# Mutating a minibinder against a phage terminase small subunit

The target is the small subunit of a phage terminase from Bacillota, possibly just one domain of it: MTSAKKIKESLIKQLENKGADVDHFLSLVDDYVWYFQQEKAMQEDIKIRGHSYKTKSASGYPINKENPSVKNAIMYNKQKLAILKELGLTTENVISDDDDEL

The starting binder is a 70-residue helical miniprotein: MSVEEMIEIFEEFAKNLTIPELKQAVAHFESRIAQVSDDSQGNRDYKESLRRMIAIAERLIAEKEAEENS

The predicted pose of the binder on its target:
Amino acid sequence: MTSAKKIKESLIKQLENKGADVDHFLSLVDDYVWYFQQEKAMQEDIKIRGHSYKTKSASGYPINKENPSVKNAIMYNKQKLAILKELGLTTENVISDDDDEL
Amino acid sequence: MSVEEMIEIFEEFAKNLTIPELKQAVAHFESRIAQVSDDSQGNRDYKESLRRMIAIAERLIAEKEAEENS
């Protein structure tokens, strides 16, 4: 069972427990999972390339570029938190903290 | 108001996304619009919020493409 599937099941169960498992909230759960996957992709890119990296311009000149994945990870996390607020959920057991690599 | 907050957050950070990243977000939002029915007001409002974010992303794509071609 993937981490994304575990997250979705946990959020759906929380909605069911409070009687709020209506269609657009379930769609927001799917959006939460999508933002979670985007955030993890950004974090993985940071592990590989670091917060800054050397590359070439369109003309082939060497340049240093700040890794945009750092800011993007923060913004995707903000979107996830906004979704939890809309659903009326907390971050209790929504996901494992840093153990989602399984 | 969290839906409006999500749109405002998106508009702020989408300015920093690359064209491929903006196109991926549009594709995701379009897929969700196609998937969700119009059977309830909540569904219709949710789909409208996605359309608003698509409009923002497409505007930014056009601006960034114009910058690349200038």
């Amino acid at each position: 069972m993937t981490s994304a599937k575990k997250i979705k099941e946990s959020l759906i169960k929380q909605l069911e427990n409070k009687g709020a498992d209506v269609d657009h909230f379930l769609s927001l759960v799917d959006d939460y999972v999508w933002y979670f996957q985007q955030e993890k992709a950004m974090q993985e890119d940071i592990k590989i390339r670091g917060h800054s990296y050397k590359t070439k311009s369109a003309s082939g000149y060497p340049i240093n570029k700040e890794n945009p994945s750092v800011k993007n990870a923060i913004m995707y996390n903000k979107q996830k938190l906004a979704i939890l607020k809309e659903l009326g959920l907390t971050t209790e057991n929504v996901i494992s903290d840093d153990d989602d690599e399984l | 108001m969290s839906v409006e907050e999500m749109i405002e957050i998106f508009e702020e950070f989408a300015k920093n996304l690359t064209i491929p990243e903006l196109k991926q977000a549009v594709a995701h939002f379009e897929s969700r619009i196609a998937q969700v029915s119009d059977d309830s007001q909540g569904n219709r409002d949710y789909k409208e919020s996605l359309r608003r974010m698509i409009a923002i992303a497409e505007r930014l794509i056009a601006e960034k493409e114009a910058e690349e071609n200038s």

The site lies on the target's helices. Binder helix 1 runs along target M75, Y76, K78, Q79, A82, I83, K85 and E86. Helix 2 meets target D30, D31 and W34, while helix 3 reaches target H24, S27, L28 and D31.

The structures here are computed rather than measured, as are the binding changes, which come from how a prediction model scores each interface. Every variant is made from the running best and compared with it.

## F13→N/R32→F

What happens when F13 in binder helix 1 becomes asparagine and R32 in helix 2 becomes phenylalanine?

Computed binding goes down sharply, and the starting design remains the running best. F13 originally rests on target M75, Y76 and Q79, while R32 forms salt bridges with target D30 and D31. The variant cannot be placed reliably on the target. Losing both a nonpolar surface and a positive charge beside two acids is a plausible cause, but the two effects cannot be separated.

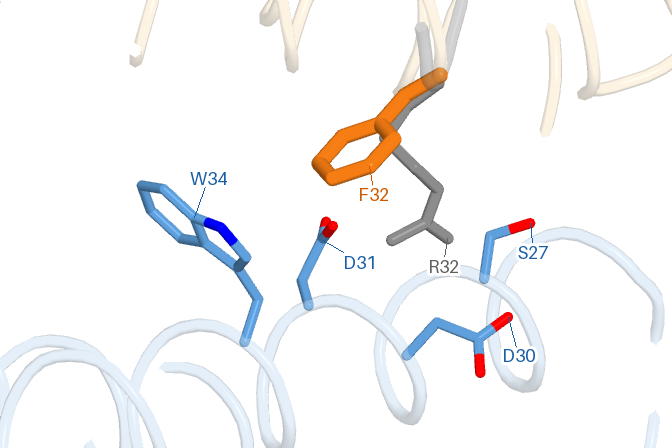
R32→F near target S27, D30, D31 and W34, with the variant laid onto the earlier pose, the old side chain gray, the new one orange and target residues blue. The close-ups each come from a single predicted structure, whose polar contacts are dashed; the text follows the consensus of the predictions, so the two can differ.

## I9→N

How does the binder fare with a polar asparagine in place of I9 in helix 1?

The mutation is predicted to improve binding and is carried forward. Isoleucine packs against target K78 and Q79, whereas asparagine only grazes these two and M75. Binder S2 also gains contact with target K85. The lighter packing at position 9 offers no clear explanation for the gain.

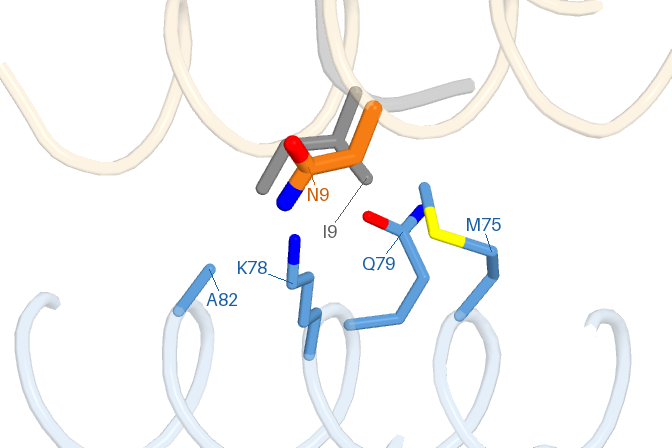
I9→N beside target M75, K78, Q79 and A82.

## N43→H

What follows from exchanging N43 in binder helix 3 for histidine?

This variant is far inferior by the score and is set aside. N43 hydrogen-bonds to the backbone of target H24, and with histidine the model finds no dependable arrangement of the complex. A backbone partner leaves little room for adjustment, so the larger ring may be unable to reproduce the amide's geometry.

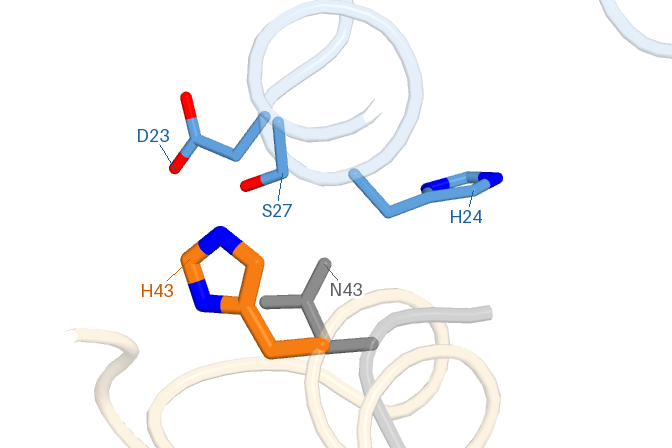
N43→H near target D23, H24 and S27.

## F13→M

What does methionine do at position 13 of binder helix 1?

It is expected to enhance affinity, and the variant becomes the running best. Methionine keeps phenylalanine's packing against target M75 and Y76 but gives up Q79, while binder R32 picks up contact with target S27. The aromatic ring is evidently dispensable, and a slimmer, flexible side chain may settle more easily against this helix.

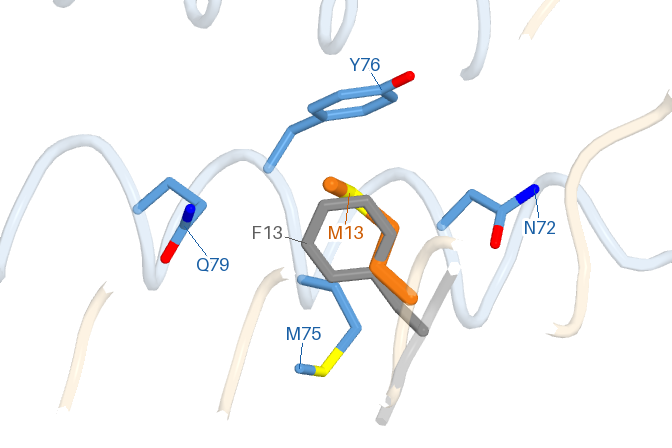
F13→M with target N72, M75, Y76 and Q79.

## M1→Q/N9→I/Q35→A

What is the effect of restoring the binder's I9 while placing glutamine at its N-terminus and alanine at position 35 in helix 2?

Computed binding goes up, and all three mutations are kept. Positions 1 and 35 have no lasting contact with the target before or after. I9 packs against target M75, K78 and Q79, which asparagine only brushed. Binder Y46 gains a hydrogen bond to target S27, while binder R32 loses its S27 contact and its salt bridge to target D31.

Isoleucine may fit better now that M13 sits one turn away. However, three mutations arrive together, so this does not show that isoleucine itself outperforms asparagine.

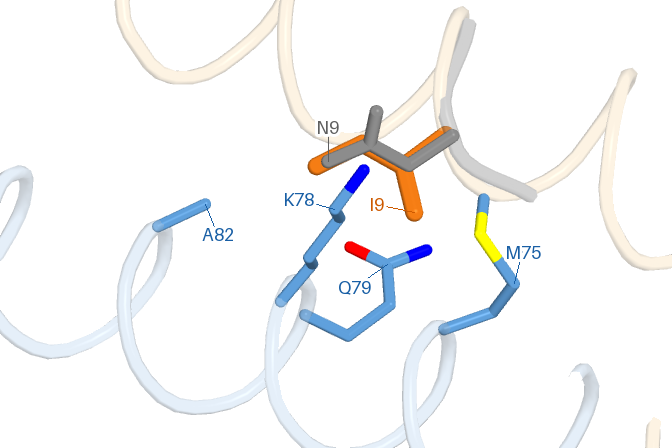
N9→I beside target M75, K78, Q79 and A82.

## L17→Y

What happens when L17, in the loop after binder helix 1, becomes tyrosine?

A large drop in affinity is predicted, so leucine stays. Leucine lightly touches target N72 and Y76, and tyrosine makes a hydrogen bond to Y76. Binder R32 gains contacts with target S27 and D31, but two hydrogen bonds disappear: binder H28 to target D31, and binder Y46 to target S27. The bulkier ring may nudge the binder out of its preferred seating. A new hydrogen bond need not mean a better interface.

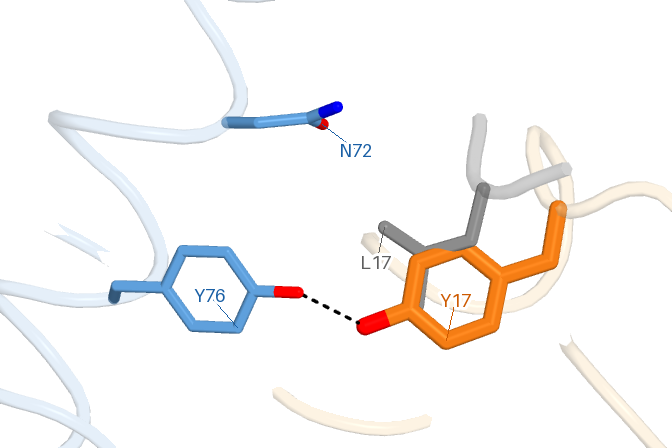
L17→Y near target N72 and Y76.

## E5→V/H28→G

How does the binder respond to valine at position 5 in helix 1 and glycine at position 28 in helix 2?

The pair is predicted to impair binding severely and is dropped. E5 packs on target A82 and forms a salt bridge with K85, and valine does neither. H28 hydrogen-bonds to target D31 and leans on W34, whereas glycine only skims W34 and Y76.

The binder also shifts, with its I9 leaving target M75 and Q79 and its M13 reaching target I74 and K78. Removing two polar anchors probably permits this slide, although neither mutation is isolated.

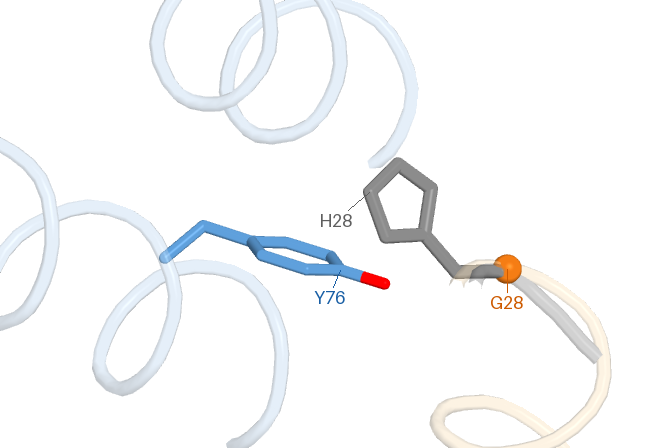
H28→G near target Y76, with the old binder laid onto the new pose.

## S2→Y/I9→H

What comes of putting tyrosine at position 2 and histidine at position 9 of binder helix 1?

Computed binding falls steeply, and the running best is unchanged. Tyrosine extends serine's contact with target E86 to include K85. Histidine keeps only target K78 of isoleucine's three partners, losing M75 and Q79. The salt bridge from binder E12 to target K71 and the hydrogen bond from binder Y46 to target S27 also go. Since asparagine worked earlier at position 9, polarity alone is an unlikely explanation, and the shape of either ring may be responsible.

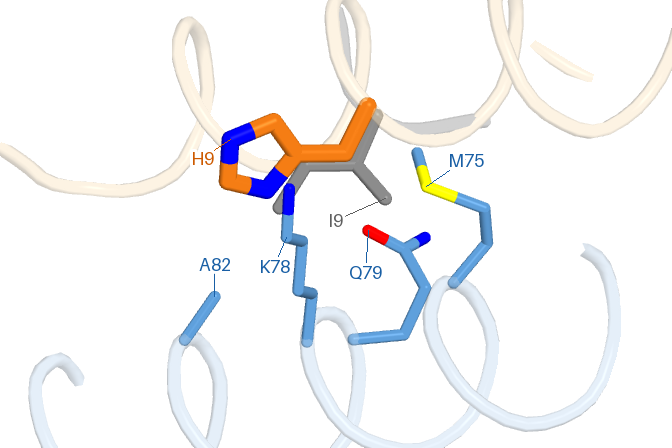
I9→H beside target M75, K78, Q79 and A82.

## E12→N/Y46→F/L50→Y

What if binder E12 in helix 1 becomes asparagine, while Y46 and L50 in helix 3 become phenylalanine and tyrosine?

The combination is expected to reduce affinity greatly and is not kept. N12 loses the salt bridge to target K71 and most of the contact with M75. F46 still packs on target H24, S27 and L28, but without a hydroxyl it cannot hydrogen-bond to S27 and D31. Y50 bonds to target D31, which leucine hardly reached, yet binder N43 loses its bond to the target H24 backbone. The new link apparently cannot offset these combined losses.

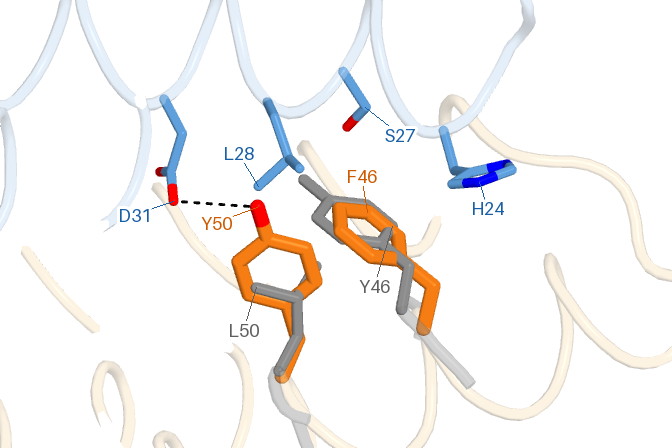
Y46→F/L50→Y with target H24, S27, L28 and D31.

## E21→G

What does glycine do in place of E21 in binder helix 2?

The variant is inferior by the score, so E21 is retained. Glutamate makes only glancing contact with target M42, and glycine makes no steady contact. Binder M6 gains packing on target L28, while binder Y46 loses its bond to target S27. With so little direct contact at stake, glycine's tendency to loosen helices is a possible cause.

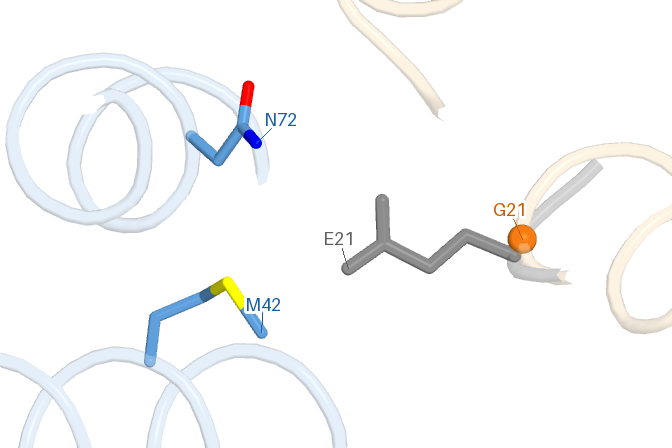
E21→G near target M42 and N72.

## Q24→I

How does isoleucine compare with Q24 in binder helix 2?

Computed binding goes down, and glutamine stays. Q24 brushes target W34 and Q38, while isoleucine brushes only W34. Binder N16 and R32 gain contacts, but binder I9 loses target M75 and binder Y46 loses its bond to target S27. A branched nonpolar side chain may suit this partly polar edge less well, though the mixed contact changes do not settle the matter.

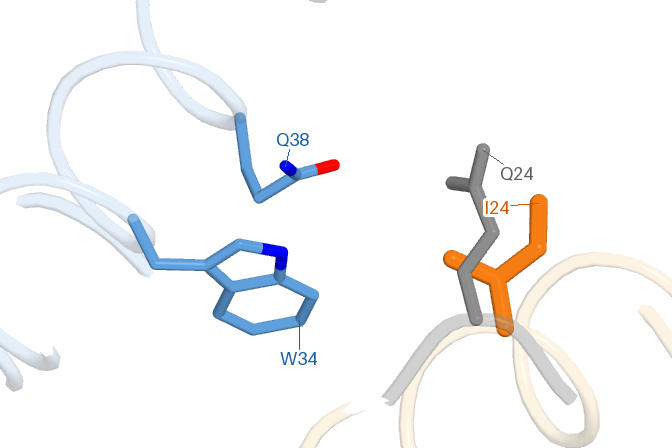
Q24→I beside target W34 and Q38.

## E12→K/Y46→S

What results from reversing the charge at binder position 12 and shortening Y46 to serine?

These mutations are predicted to impair binding heavily and are discarded. K12 still packs on target M75 but cannot form a salt bridge with the like-charged K71. S46 touches and hydrogen-bonds to target H24, but it no longer reaches S27, L28 or D31. Tyrosine's reach and ring probably matter, although the charge reversal could contribute too.

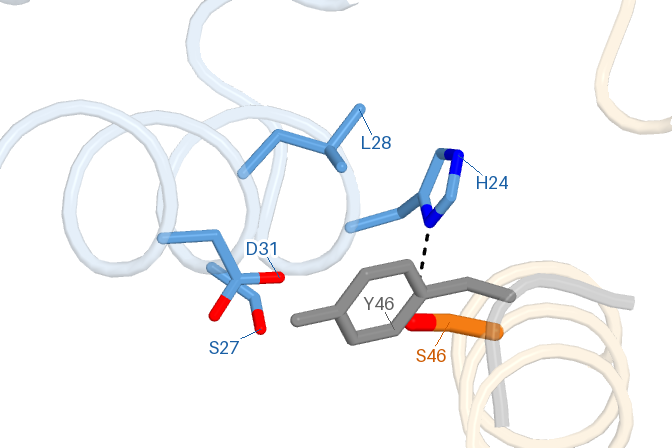
Y46→S with target H24, S27, L28 and D31.

## H28→Y

What happens when tyrosine replaces H28 in binder helix 2?

Computed binding is essentially unchanged, and the running best keeps histidine. Tyrosine preserves the hydrogen bond to target D31 and the packing on W34, adding contact with D31 and a bond to the D30 backbone. Either ring seems able to combine packing with hydrogen bonding here. Binder Y46 again loses its bond to target S27, so that loss alone need not lower predicted affinity.

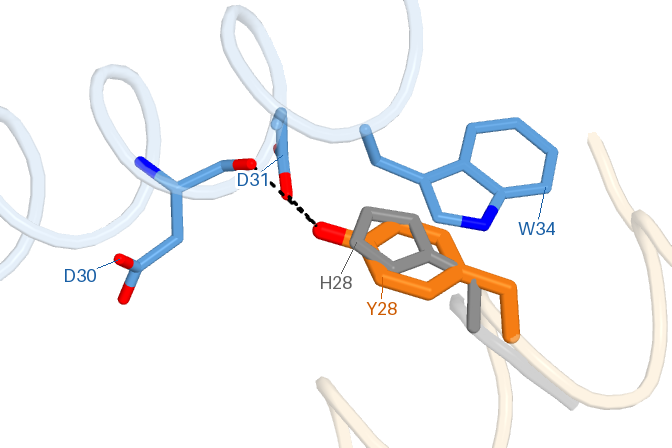
H28→Y beside target D30, D31 and W34.

## F10→Y/M13→S

How does binder helix 1 fare with tyrosine at position 10 and serine at position 13?

This variant is superior by the score and becomes the running best. F10 only grazes target Q79, whereas Y10 packs on M75. S13 keeps methionine's contact with target M75 but gives up Y76. Binder N16 gains a backbone hydrogen bond with target N72, and binder L17 now packs on N72 and M75.

The smaller residue at 13 may let the end of the helix draw closer, though the credit belongs to the pair. Binder E12 loses both target K71 and M75, so its salt bridge is not required in this arrangement.

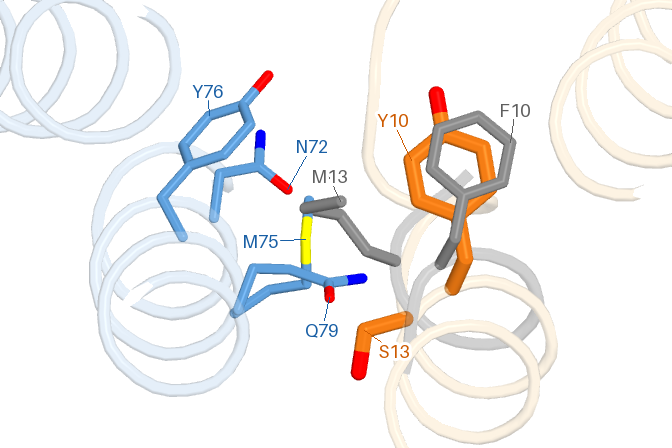
F10→Y/M13→S with target N72, M75, Y76 and Q79.

## N43→D

What is the effect of aspartate at position 43 in binder helix 3?

Predicted affinity drops sharply, and N43 is retained. The model can no longer position the binder with confidence. Aspartate is about the size of asparagine but lacks its donor amide, so it may be unable to keep the bond to the target H24 backbone. It also brings a negative charge near target D23. Together with the histidine result, this suggests that both shape and chemistry matter here.

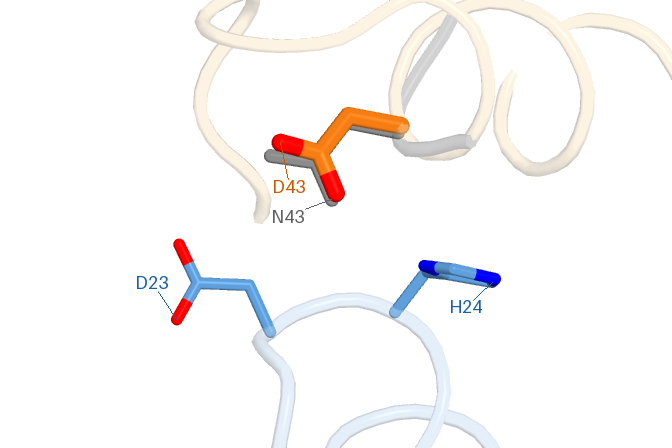
N43→D near target D23 and H24, with the variant laid onto the earlier pose.

## E5→W/H28→V/G42→Y

What follows from placing tryptophan at 5, valine at 28 and tyrosine at 42, one in each binder helix?

Computed binding goes down by a wide margin, with no trustworthy pose, and none of the three is kept. Tryptophan cannot reproduce E5's salt bridge to target K85, and valine cannot make H28's hydrogen bond to target D31. Tyrosine adds bulk where G42 just touches target H24, next to binder N43. Any of these could be responsible.

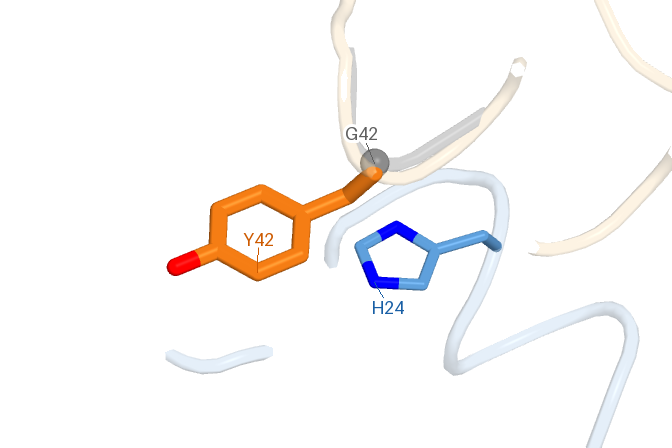
G42→Y near target H24, with the variant laid onto the earlier pose.

## V3→L

What does leucine do in place of V3 near the start of binder helix 1?

It is expected to leave affinity about the same and is not adopted. Leucine packs on target E86, which valine scarcely touches. Meanwhile, binder M6 gives up target E86 and gains L28. The contacts appear to be redistributed with little net benefit.

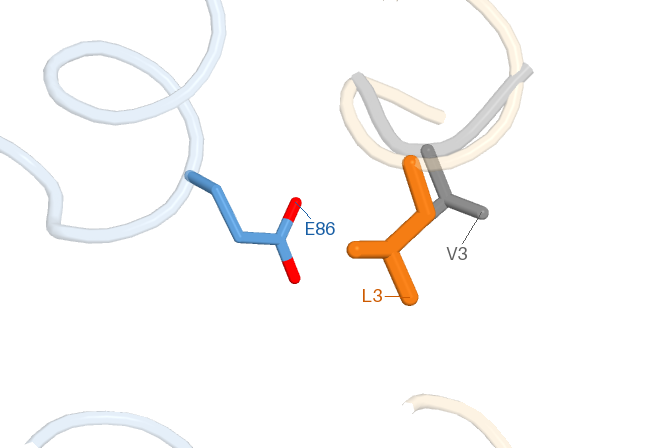
V3→L beside target E86.

## The final design

The best design overall is the running best from the F10→Y/M13→S variant: QSVEEMIEIYEESAKNLTIPELKQAVAHFESRIAAVSDDSQGNRDYKESLRRMIAIAERLIAEKEAEENS

It differs from the start by M1→Q/F10→Y/F13→S/Q35→A. Its interface is modelled with confidence, and it is predicted to bind far better than the starting design.

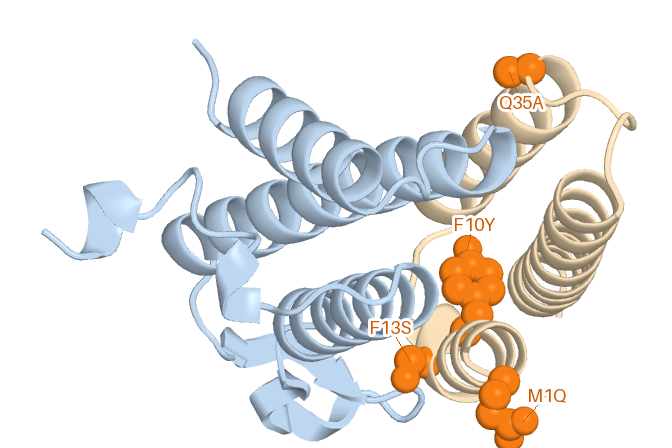
The final complex, with the target pale blue, the binder pale orange and side chains that differ from the start shown as orange spheres.

## What this target wants from a binder

Along binder helix 1, the predictions favor nonpolar packing with polar contacts at either end. S2 hydrogen-bonds to target E86, the acidic E5 pairs with target K85, and M6 covers target A82 and I83. I9, Y10, S13 and L17 gather around target M75, while N16 bonds with target N72. Position 13 does well with less bulk than phenylalanine, as methionine or as serine paired with Y10. Position 9 accepts isoleucine or, in one background, asparagine.

At the acidic patch of target D30 and D31, the favored designs offer hydrogen-bond donors and a positive charge. Binder position 28 suits histidine or tyrosine, which can bond to target D31 while resting on W34, and binder R32 pairs with target D30. Binder Y46 lies across target H24, S27 and L28 and bonds to S27 and D31. The evidence for E5, R32 and Y46 comes from their contacts and from combined mutations. It is more direct for N43, whose amide meets the target H24 backbone and whose two replacements each cost the binder a reliable pose.

The predictions argue against histidine or aspartate at binder position 43, tyrosine at 17, glycine at 21 and isoleucine at 24, and against removing several polar anchors at once. They favor keeping those anchors while adjusting the fit around target M75.